# A nanobody against the RelE toxin

The surface this nanobody covered on RelE, a bacterial addiction module toxin, took in an exposed β-strand, the loops at either end of it and the neighbouring helices. It mixed hydrophobic patches with acidic and basic side chains.

Target sequence: MDEGRTRAVTPAWAVEFHEDSDADCPVRDFLDALDRRRAKIVAVIGLLAERGPTLPFPYSSHVRGKVRELRAHYGKERYRVLYFAAPDGVFVLLHALRKSSSEIPEGDVRIAEGRMKRYLEQREGG

Starting nanobody: QVQLQESGGGLVQPGGSLRLSCAASGLTRSIMMMGWFRQAPGKEREFVAMIGSYSDFTDYADSVKGRFTISRDNGKNTVYLQMDSLKPEDTAVYYCAAAKRFTANPDIEEYYSSWGQGTQVTVSS

In silico complex, binder last:
């Protein structure tokens, strides 16, 4: 009975794109370059906003340190969006890729980690 | 920073239709959702509709479901609110808003960092 009053104050999870500058938003650029193939990725981003840290495999998985991956596919094409949980219930989308092997390439993980570091440094300054 | 410009408001008879537009300019690359709110005289501003930056997610206030449709043009940060079957209680100033965070609770005004100046919609005979 008390569960029926969840409407007003339920903590909201939020999702945002990392930006390196005002014009540099790499995950958005990746999604914009996809045609209908982005639909499955967009759906998983929505699930992340609904479920937050409880989003389970196969939609989400750990990568390294604080970096996690969102997982989607379109036919045989496998897509990943690397992200992390920032303070205050915000998930920050760092890097997107089409996966062509069994593991995410080291270079892609390092890109995500670098963006996470820059994001956190901006937060520390403000 | 993001600037929002509404247009398309006006006077219409009950049962009529209007289409509002909101054009976003400036630093638009990180917009994750855009929405419409409205405020009638003497009332609190209330949520009307939202569309995610990805085109397949929308949400509506119960009072407008089935009558209003939010949409977005393909390549630009312009959103539209098609308002059909208008009623006198839809009379309000309509505000466009944008947020850089997507959330499942789009009716919370504090999530929107940019707001337009508003456009008046009047439904009367």
């Amino acid at each position: 009975m008390d569960e029926g009053r969840t409407r007003a104050v339920t903590p909201a999870w939020a999702v945002e794109f990392h930006e390196d500058s005002d014009a540099d938003c790499p995950v958005r650029d990746f999604l914009d370059a996809l045609d209908r193939r982005r639909a499955k990725i967009v759906a998983v981003i929505g699930l992340l906003a609904e479920r937050g840290p409880t989003l389970p495999f196969p939609y989400s998985s750990h990568v390294r340190g604080k970096v996690r991956e969102l997982r989607a596919h379109y036919g045989k094409e496998r897509y990943r969006v690397l992200y992390f949980a920032a303070p205050d219930g915000v998930f920050v989308l760092l890097h997107a890729l089409r996966k062509s092997s069994s593991e995410i390439p080291e270079g892609d993980v390092r890109i995500a980690e670098g963006r996470m570091k820059r994001y956190l440094e901006q937060r520390e300054g403000g | 920073q993001v600037q929002l410009q509404e247009s398309g408001g006006g006077l219409v008879q009950p049962g009529g239709s209007l289409r509002l537009s909101c054009a976003a300019s400036g630093l638009t690359r990180s917009i994750m959702m855009m929405g419409w709110f409205r405020q009638a005289p003497g009332k609190e501003r209330e949520f009307v509709a939202m569309i995610g930056s990805y085109s397949d997610f929308t949400d509506y206030a119960d009072s407008v479901k089935g009558r209003f449709t939010i949409s977005r043009d393909n390549g630009k940060n312009t959103v539209y609110l098609q308002m059909d079957s208008l009623k006198p209680e839809d009379t309000a100033v309509y505000y466009c808003a944008a947020a850089k965070r997507f959330t499942a609770n789009p009716d919370i005004e504090e999530y929107y960092s940019s707001w337009g100046q508003g456009t008046q919609v009047t439904v009367s005979s």

Residues are numbered sequentially along each chain, not by an antibody scheme. All structures, and every gain, loss or lack of change, were computed rather than measured. Mutations were always in the nanobody, and each mutant was built on and compared with the working design, the best one up to that point.

## The edges of the footprint

The first mutant was Leu27→Lys + Asn105→Arg. Leu27, in CDR1, had rested against target Asp22, and Asn105, in CDR3, against target Ala12. The modelled interface improved, and the pair became part of the working design. Lys27 had no steady partner, while Arg105 kept the Ala12 contact and hydrogen-bonded to the backbone of target Thr10. Arginine's reach may have helped, as may lysine's charge beside an acidic loop, but this mutant could not separate the two.

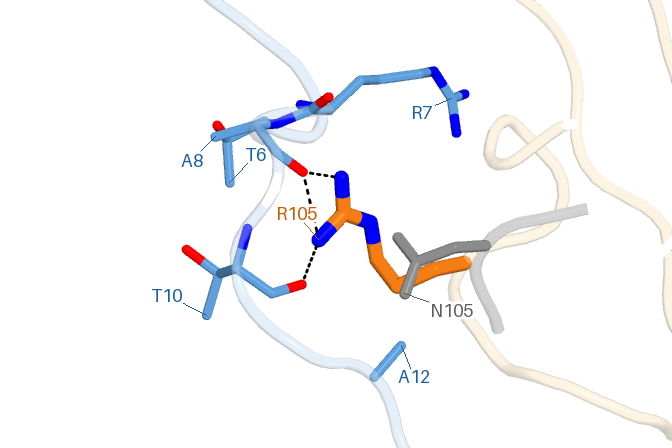
Asn105→Arg near target Thr10 and Ala12, with the old side chain in gray, the new one in orange and target residues in blue. Dashes in these pictures mark polar contacts in a single prediction; the text counts only contacts that most of the models share.

Ile108→Leu altered a CDR3 residue that only grazed target Thr10 and Ala12. It was predicted to be tolerated, without displacing the working design. Leu108 made no steady contact, and nanobody Tyr54 lost a hydrogen bond to target Asp32. The exact shape of so peripheral a side chain apparently mattered little.

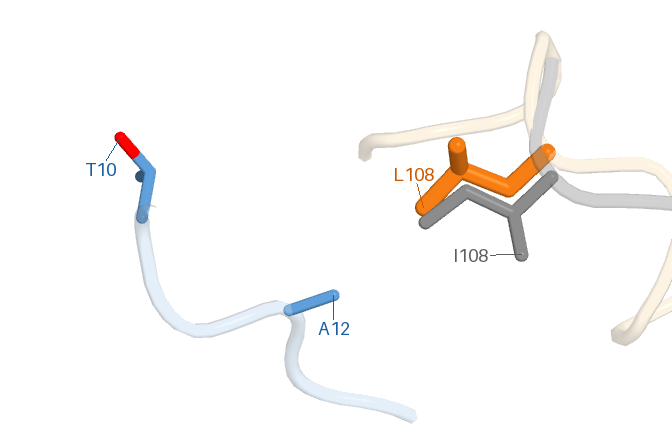
Ile108→Leu beside target Thr10 and Ala12.

Next door, Asp107→Glu lengthened an acidic residue with no regular partner on RelE. The modelled interface was essentially unchanged, so aspartate stayed. Glutamate carried the same charge and likewise found nothing to hold.

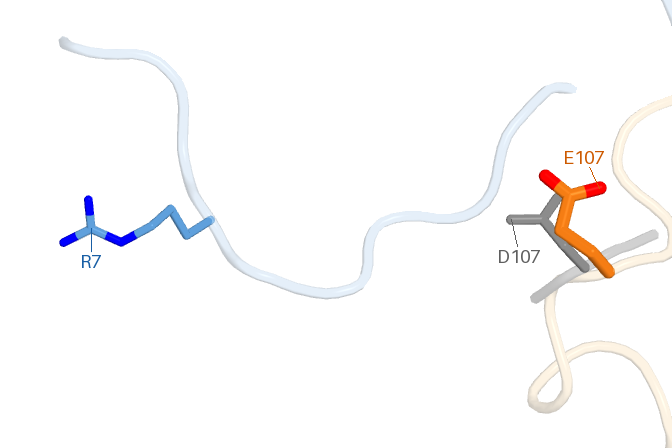
Asp107→Glu with target Arg7.

## The charged helix and the exposed strand

Arg29→His + Lys100→Gln removed positive charge from CDR1 and CDR3. Arg29 had formed salt bridges with Asp29 and Asp32 on a target helix, and met target Arg28 through packing and a backbone hydrogen bond. Lys100 had only brushed target Val15 and Glu16. The combination was predicted to diminish binding and was dropped. His29 kept only the packing against Arg28, and Gln100 stayed marginal. Losing the salt bridges was a plausible cause, since histidine is shorter and mostly neutral, though Gln100 may have contributed.

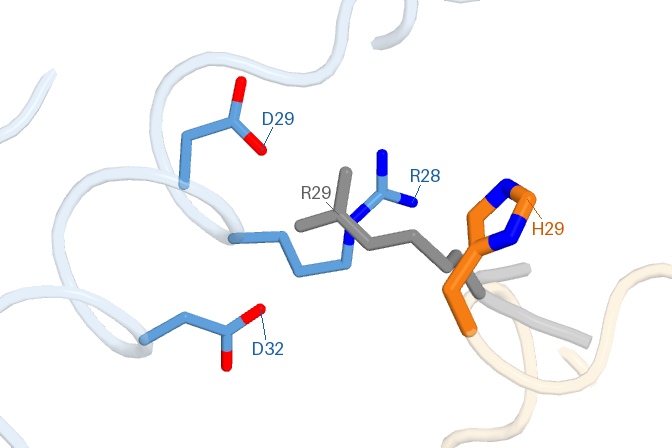
Arg29→His facing target Arg28, Asp29 and Asp32.

Arg101→Trp changed a CDR3 residue that lay across Ala14, Glu16 and Val90 in the target's strands and paired with the charge of Glu16. The modelled interface deteriorated. Tryptophan still touched Ala14 and hydrogen-bonded to Glu16, but the salt bridge and Val90 contact disappeared, and the nanobody shifted. A rigid, neutral ring seemed a poor substitute for a flexible chain with a charged tip.

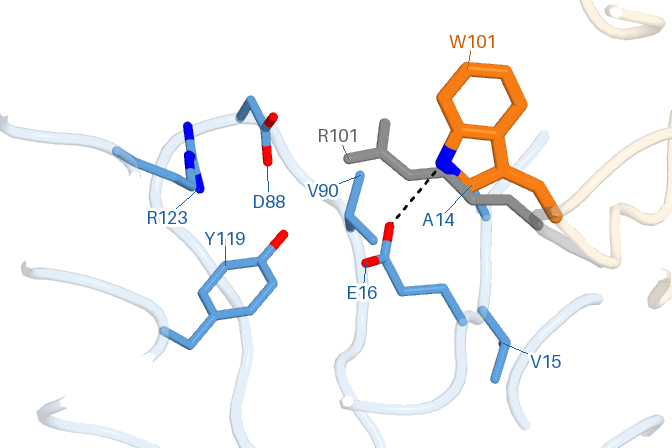
Arg101→Trp over target Ala14, Glu16 and Val90.

In CDR1, Ser30→Gly removed a side chain that by then made only glancing contact with target Glu19 and Arg28. This was predicted to be advantageous and was carried forward. Gly30 itself merely skimmed target Phe17 and Glu19, but Tyr54 in CDR2 exchanged its hydrogen bond to target Asp32 for a backbone one with target Arg38. Glycine's conformational freedom may have let the loops settle differently.

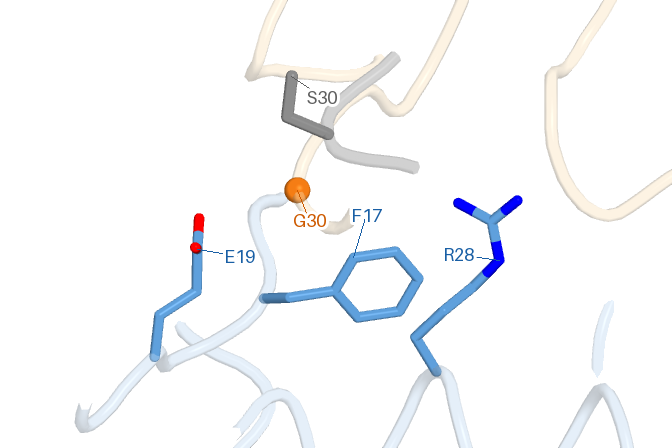
Ser30→Gly near target Phe17, Glu19 and Arg28.

## CDR3 along the strand

Phe102 made a backbone-to-backbone hydrogen bond with target Val15 and leaned its ring on Ala49 in a target helix. Phe102→Thr was predicted to boost binding and joined the working design. The Val15 bond survived, while the Ala49 contact went. Nanobody Thr103 gave up its hydrogen bond to the backbone of target Trp13 and settled against Ala14, Arg105 met target Pro11, and Ser53 hydrogen-bonded to target Arg28. Threonine favors extended backbones, which may have suited pairing with the strand.

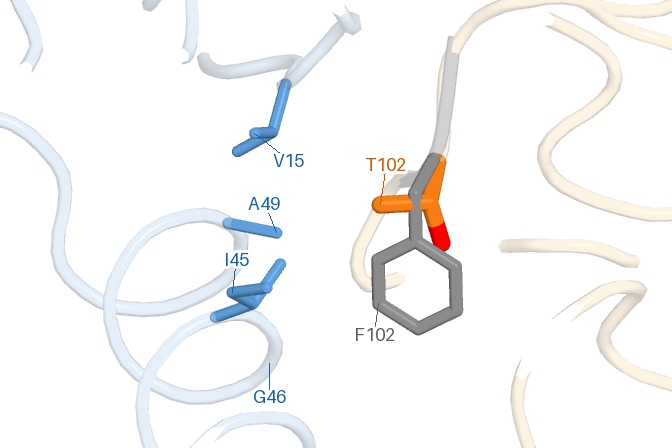
Phe102→Thr beside target Val15, Ile45 and Ala49.

Thr102→Arg then put a long, charged side chain where the only steady contact was that backbone bond. The effect was predicted to be neutral, and threonine remained. Arg102 kept the Val15 bond and reached target Gly46, while the CDR2 contacts rearranged. With arginine doing about as well, strand preference could not be the whole explanation; shedding the bulky ring may have mattered more.

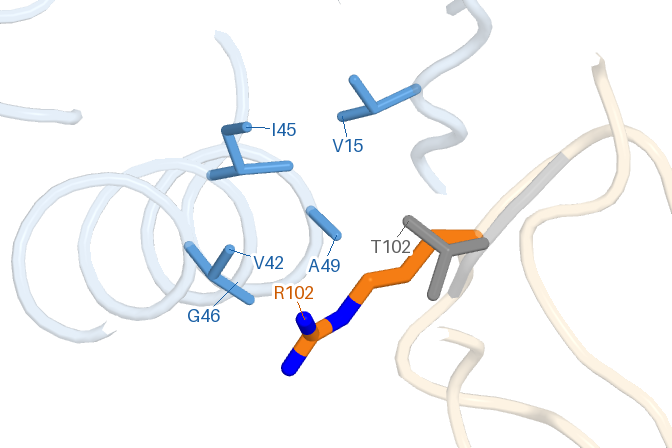
Thr102→Arg near target Val15 and Gly46.

Thr103→Ile replaced a hydroxyl with an ethyl group in a residue nestled against target Pro11 and Ala14. The mutation was predicted to be damaging. Ile103 held only Ala14, and nanobody Ile108 and Tyr111 lost their contacts with target Pro11 and Thr10, respectively. The larger, wholly nonpolar side chain probably disturbed the fit of CDR3 against this loop.

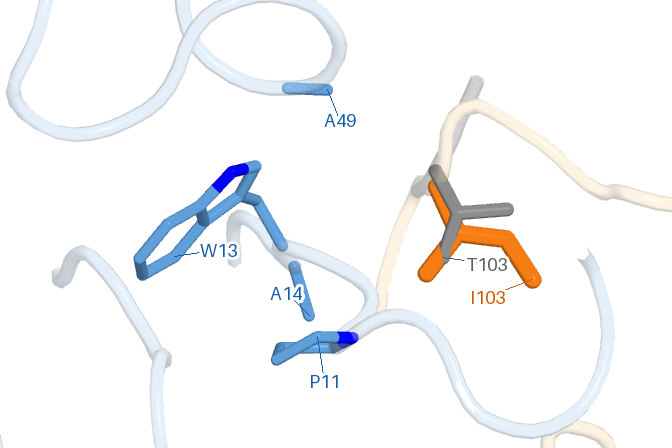
Thr103→Ile among target Pro11, Trp13 and Ala14.

By this stage, Lys100 formed a salt bridge with Glu19, in the target loop just beyond the strand. With Lys100→Pro, the modelled interface deteriorated sharply. Proline only skimmed target Val15, Glu16 and Phe17, and the nanobody moved, breaking the salt bridge from its Arg29 to target Asp32 and the hydrogen bonds from its Ile31 and Ser53 to target Arg28. The missing charge was a likely cause, perhaps compounded by proline's backbone constraint.

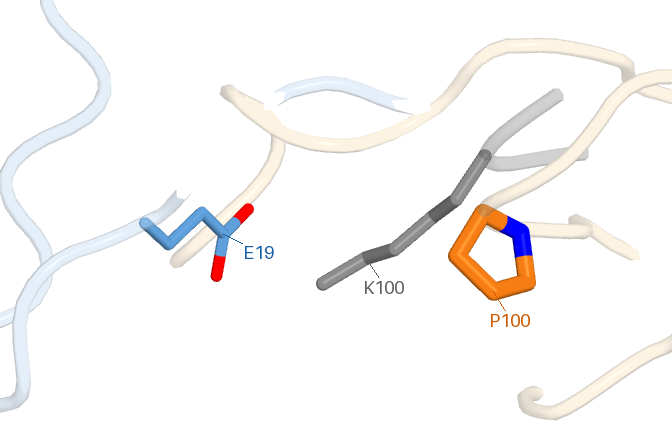
Lys100→Pro with target Glu19.

Arg101→Ser shortened the side chain that spanned target Ala14, Glu16 and Val90 and supplied the salt bridge to Glu16. It was predicted to diminish binding greatly. Serine scarcely reached the strand, the nanobody shifted, and its Thr103 and Arg105 came away from target Ala14 and Pro11. Taken with the tryptophan mutant, this suggested that the site needed both reach and positive charge.

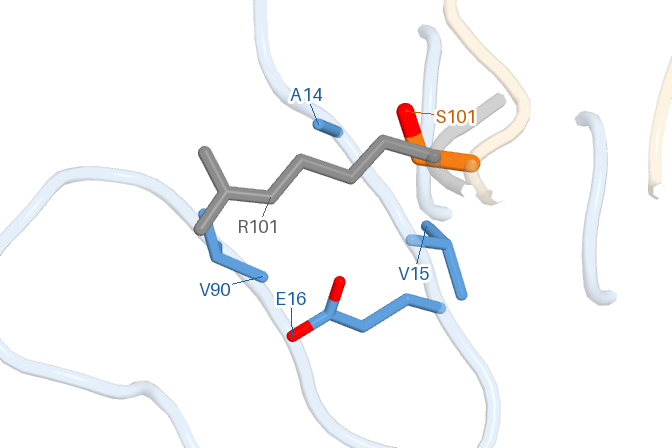
Arg101→Ser over target Ala14, Glu16 and Val90.

## CDR2 and CDR1 against the helices

Tyr54→Leu changed the CDR2 residue that sat among target Phe17, Arg28, Leu31, Val42 and Ile45, with a backbone hydrogen bond to Arg38. The swap was predicted to be tolerated, and tyrosine was retained. Leucine lost Leu31 and Ile45 but kept the other partners and added packing against Arg38. This largely hydrophobic patch apparently accepted an aliphatic side chain as readily as an aromatic one.

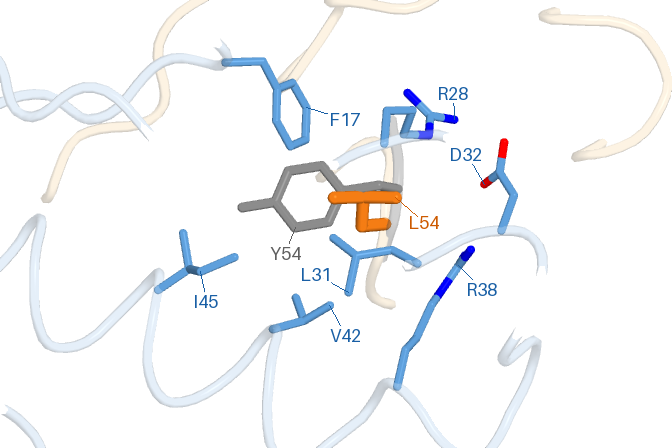
Tyr54→Leu among target Phe17, Arg28, Leu31, Arg38, Val42 and Ile45.

Ile31→Val trimmed a CDR1 residue that engaged target Arg28 through a backbone hydrogen bond. The modelled interface held about level, so the working design stood. Valine preserved the bond, as one might expect for a conservative change at a main-chain contact.

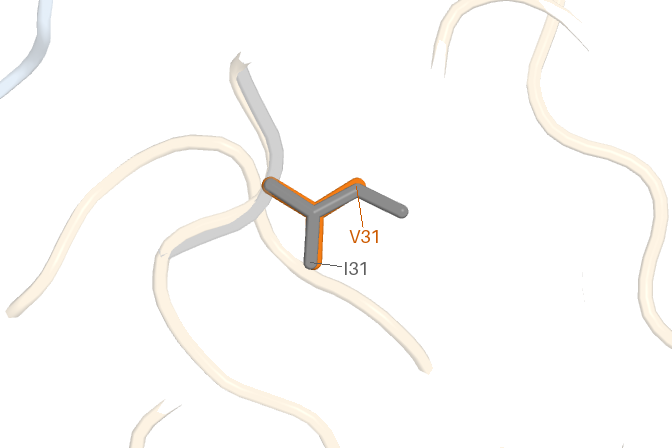
Ile31→Val, with no target residue near enough to be drawn.

## The loops flanking the strand

Thr103→Ala cut back the CDR3 side chain resting on target Pro11 and Ala14. This was predicted to be severely damaging. Alanine only grazed target Ala12 and Trp13, and the losses spread: nanobody Ala104 left target Glu50, Tyr111 left Thr10, and Tyr54 lost its bond to Arg38. Since isoleucine had also fared worse, the site seemed to prefer threonine's intermediate size, and possibly its hydroxyl.

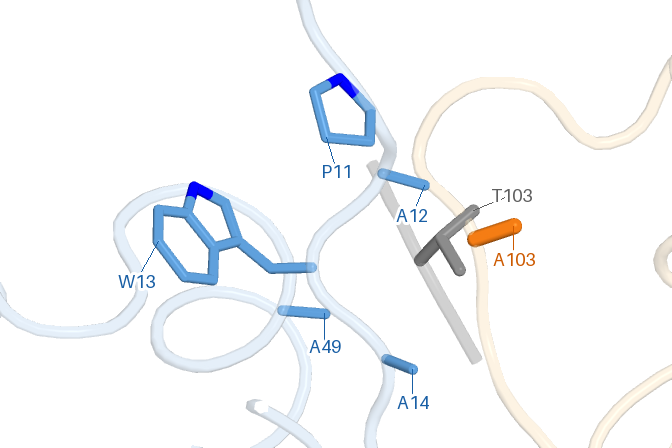
Thr103→Ala near target Pro11, Ala12, Trp13 and Ala14.

Lys27→Leu restored the starting residue in CDR1, where lysine had been in only faint contact with target Glu19. A steep fall in binding was predicted. Leucine returned to target Asp22, and the nanobody shifted, losing the salt bridge to target Asp32 and the Ile31 and Ser53 bonds to target Arg28. Lysine therefore mattered in this background, although its direct contacts did not explain why. Longer-range attraction to the acidic loop was one possibility.

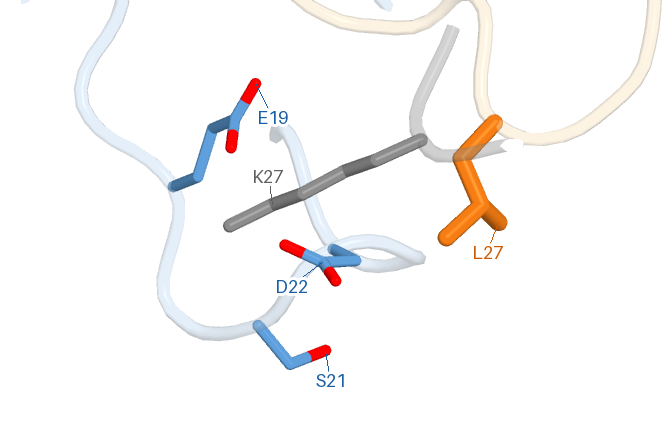
Lys27→Leu beside target Glu19, Ser21 and Asp22.

Lys100→His placed an imidazole at the CDR3 position salt-bridged to target Glu19. The modelled interface deteriorated markedly. Histidine hardly touched Glu19, the nanobody shifted, and the same links to the target helix broke as with proline. Because histidine lacks proline's backbone constraint, the shared loss of a long, positive side chain was the simpler explanation.

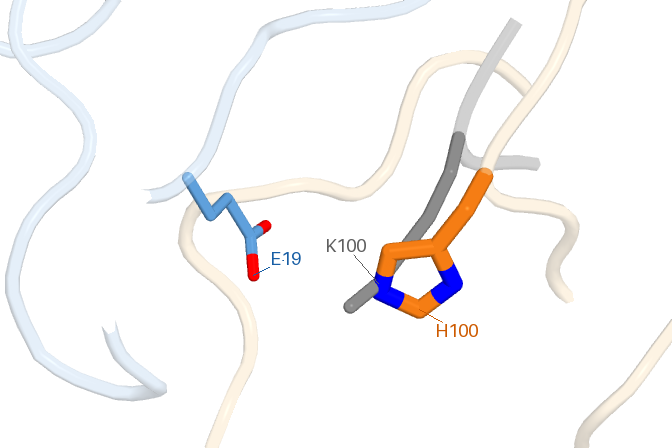
Lys100→His with target Glu19.

Ala104→Ser added a hydroxyl to a small CDR3 residue tucked against target Glu50. It was predicted to be highly damaging. Serine only brushed target Trp13, Ala49 and Glu50. Hydrogen bonds formed from nanobody Thr103 and Tyr111 to the target backbone, but Arg105 and Ile108 left target Pro11, and Met32 left target Val15. A polar group may have been costly in this snug spot, and the new bonds evidently did not compensate.

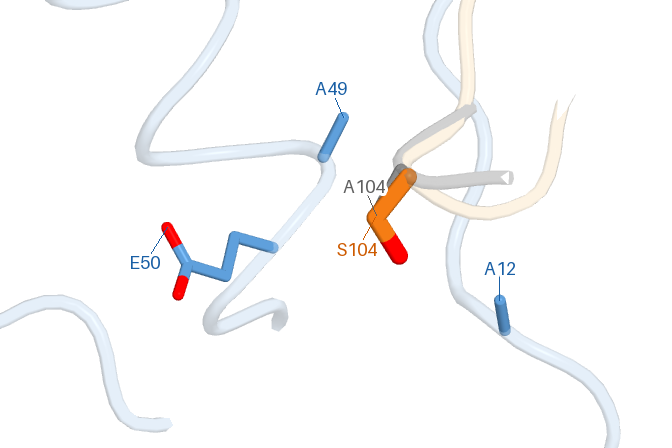
Ala104→Ser near target Ala12, Ala49 and Glu50.

## What RelE asks of a binder

The best design overall carried Leu27→Lys + Ser30→Gly + Phe102→Thr + Asn105→Arg. Its modelled interface was confidently predicted and much improved over the start.

Final nanobody: QVQLQESGGGLVQPGGSLRLSCAASGKTRGIMMMGWFRQAPGKEREFVAMIGSYSDFTDYADSVKGRFTISRDNGKNTVYLQMDSLKPEDTAVYYCAAAKRTTARPDIEEYYSSWGQGTQVTVSS

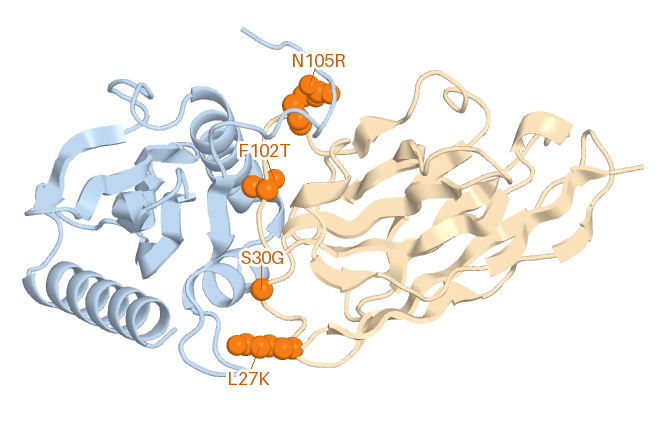
The final complex, with RelE in pale blue, the nanobody in pale orange and the side chains that differ from the start as orange spheres.

The predictions favor long, positive side chains facing the target's acids: nanobody Lys100 for Glu19, Arg101 for Glu16, and probably Arg29 for Asp29 and Asp32. They also favor lysine over leucine at nanobody position 27, despite its sparse contacts. Arg105 belonged to an improving pair but was never tested alone.

Along the strand, they favor a backbone hydrogen bond from nanobody position 102 to target Val15, with threonine or arginine rather than phenylalanine, followed by Thr103 against target Pro11 and Ala14 and a small, nonpolar Ala104 against target Glu50. Nanobody position 30 did better as glycine, and position 54 could meet the hydrophobic patch with either tyrosine or leucine. Conservative swaps at positions 31, 107 and 108 made little difference.

The changes to avoid, by these predictions, are removing the positive charges, enlarging or shrinking Thr103, and adding a hydroxyl at position 104.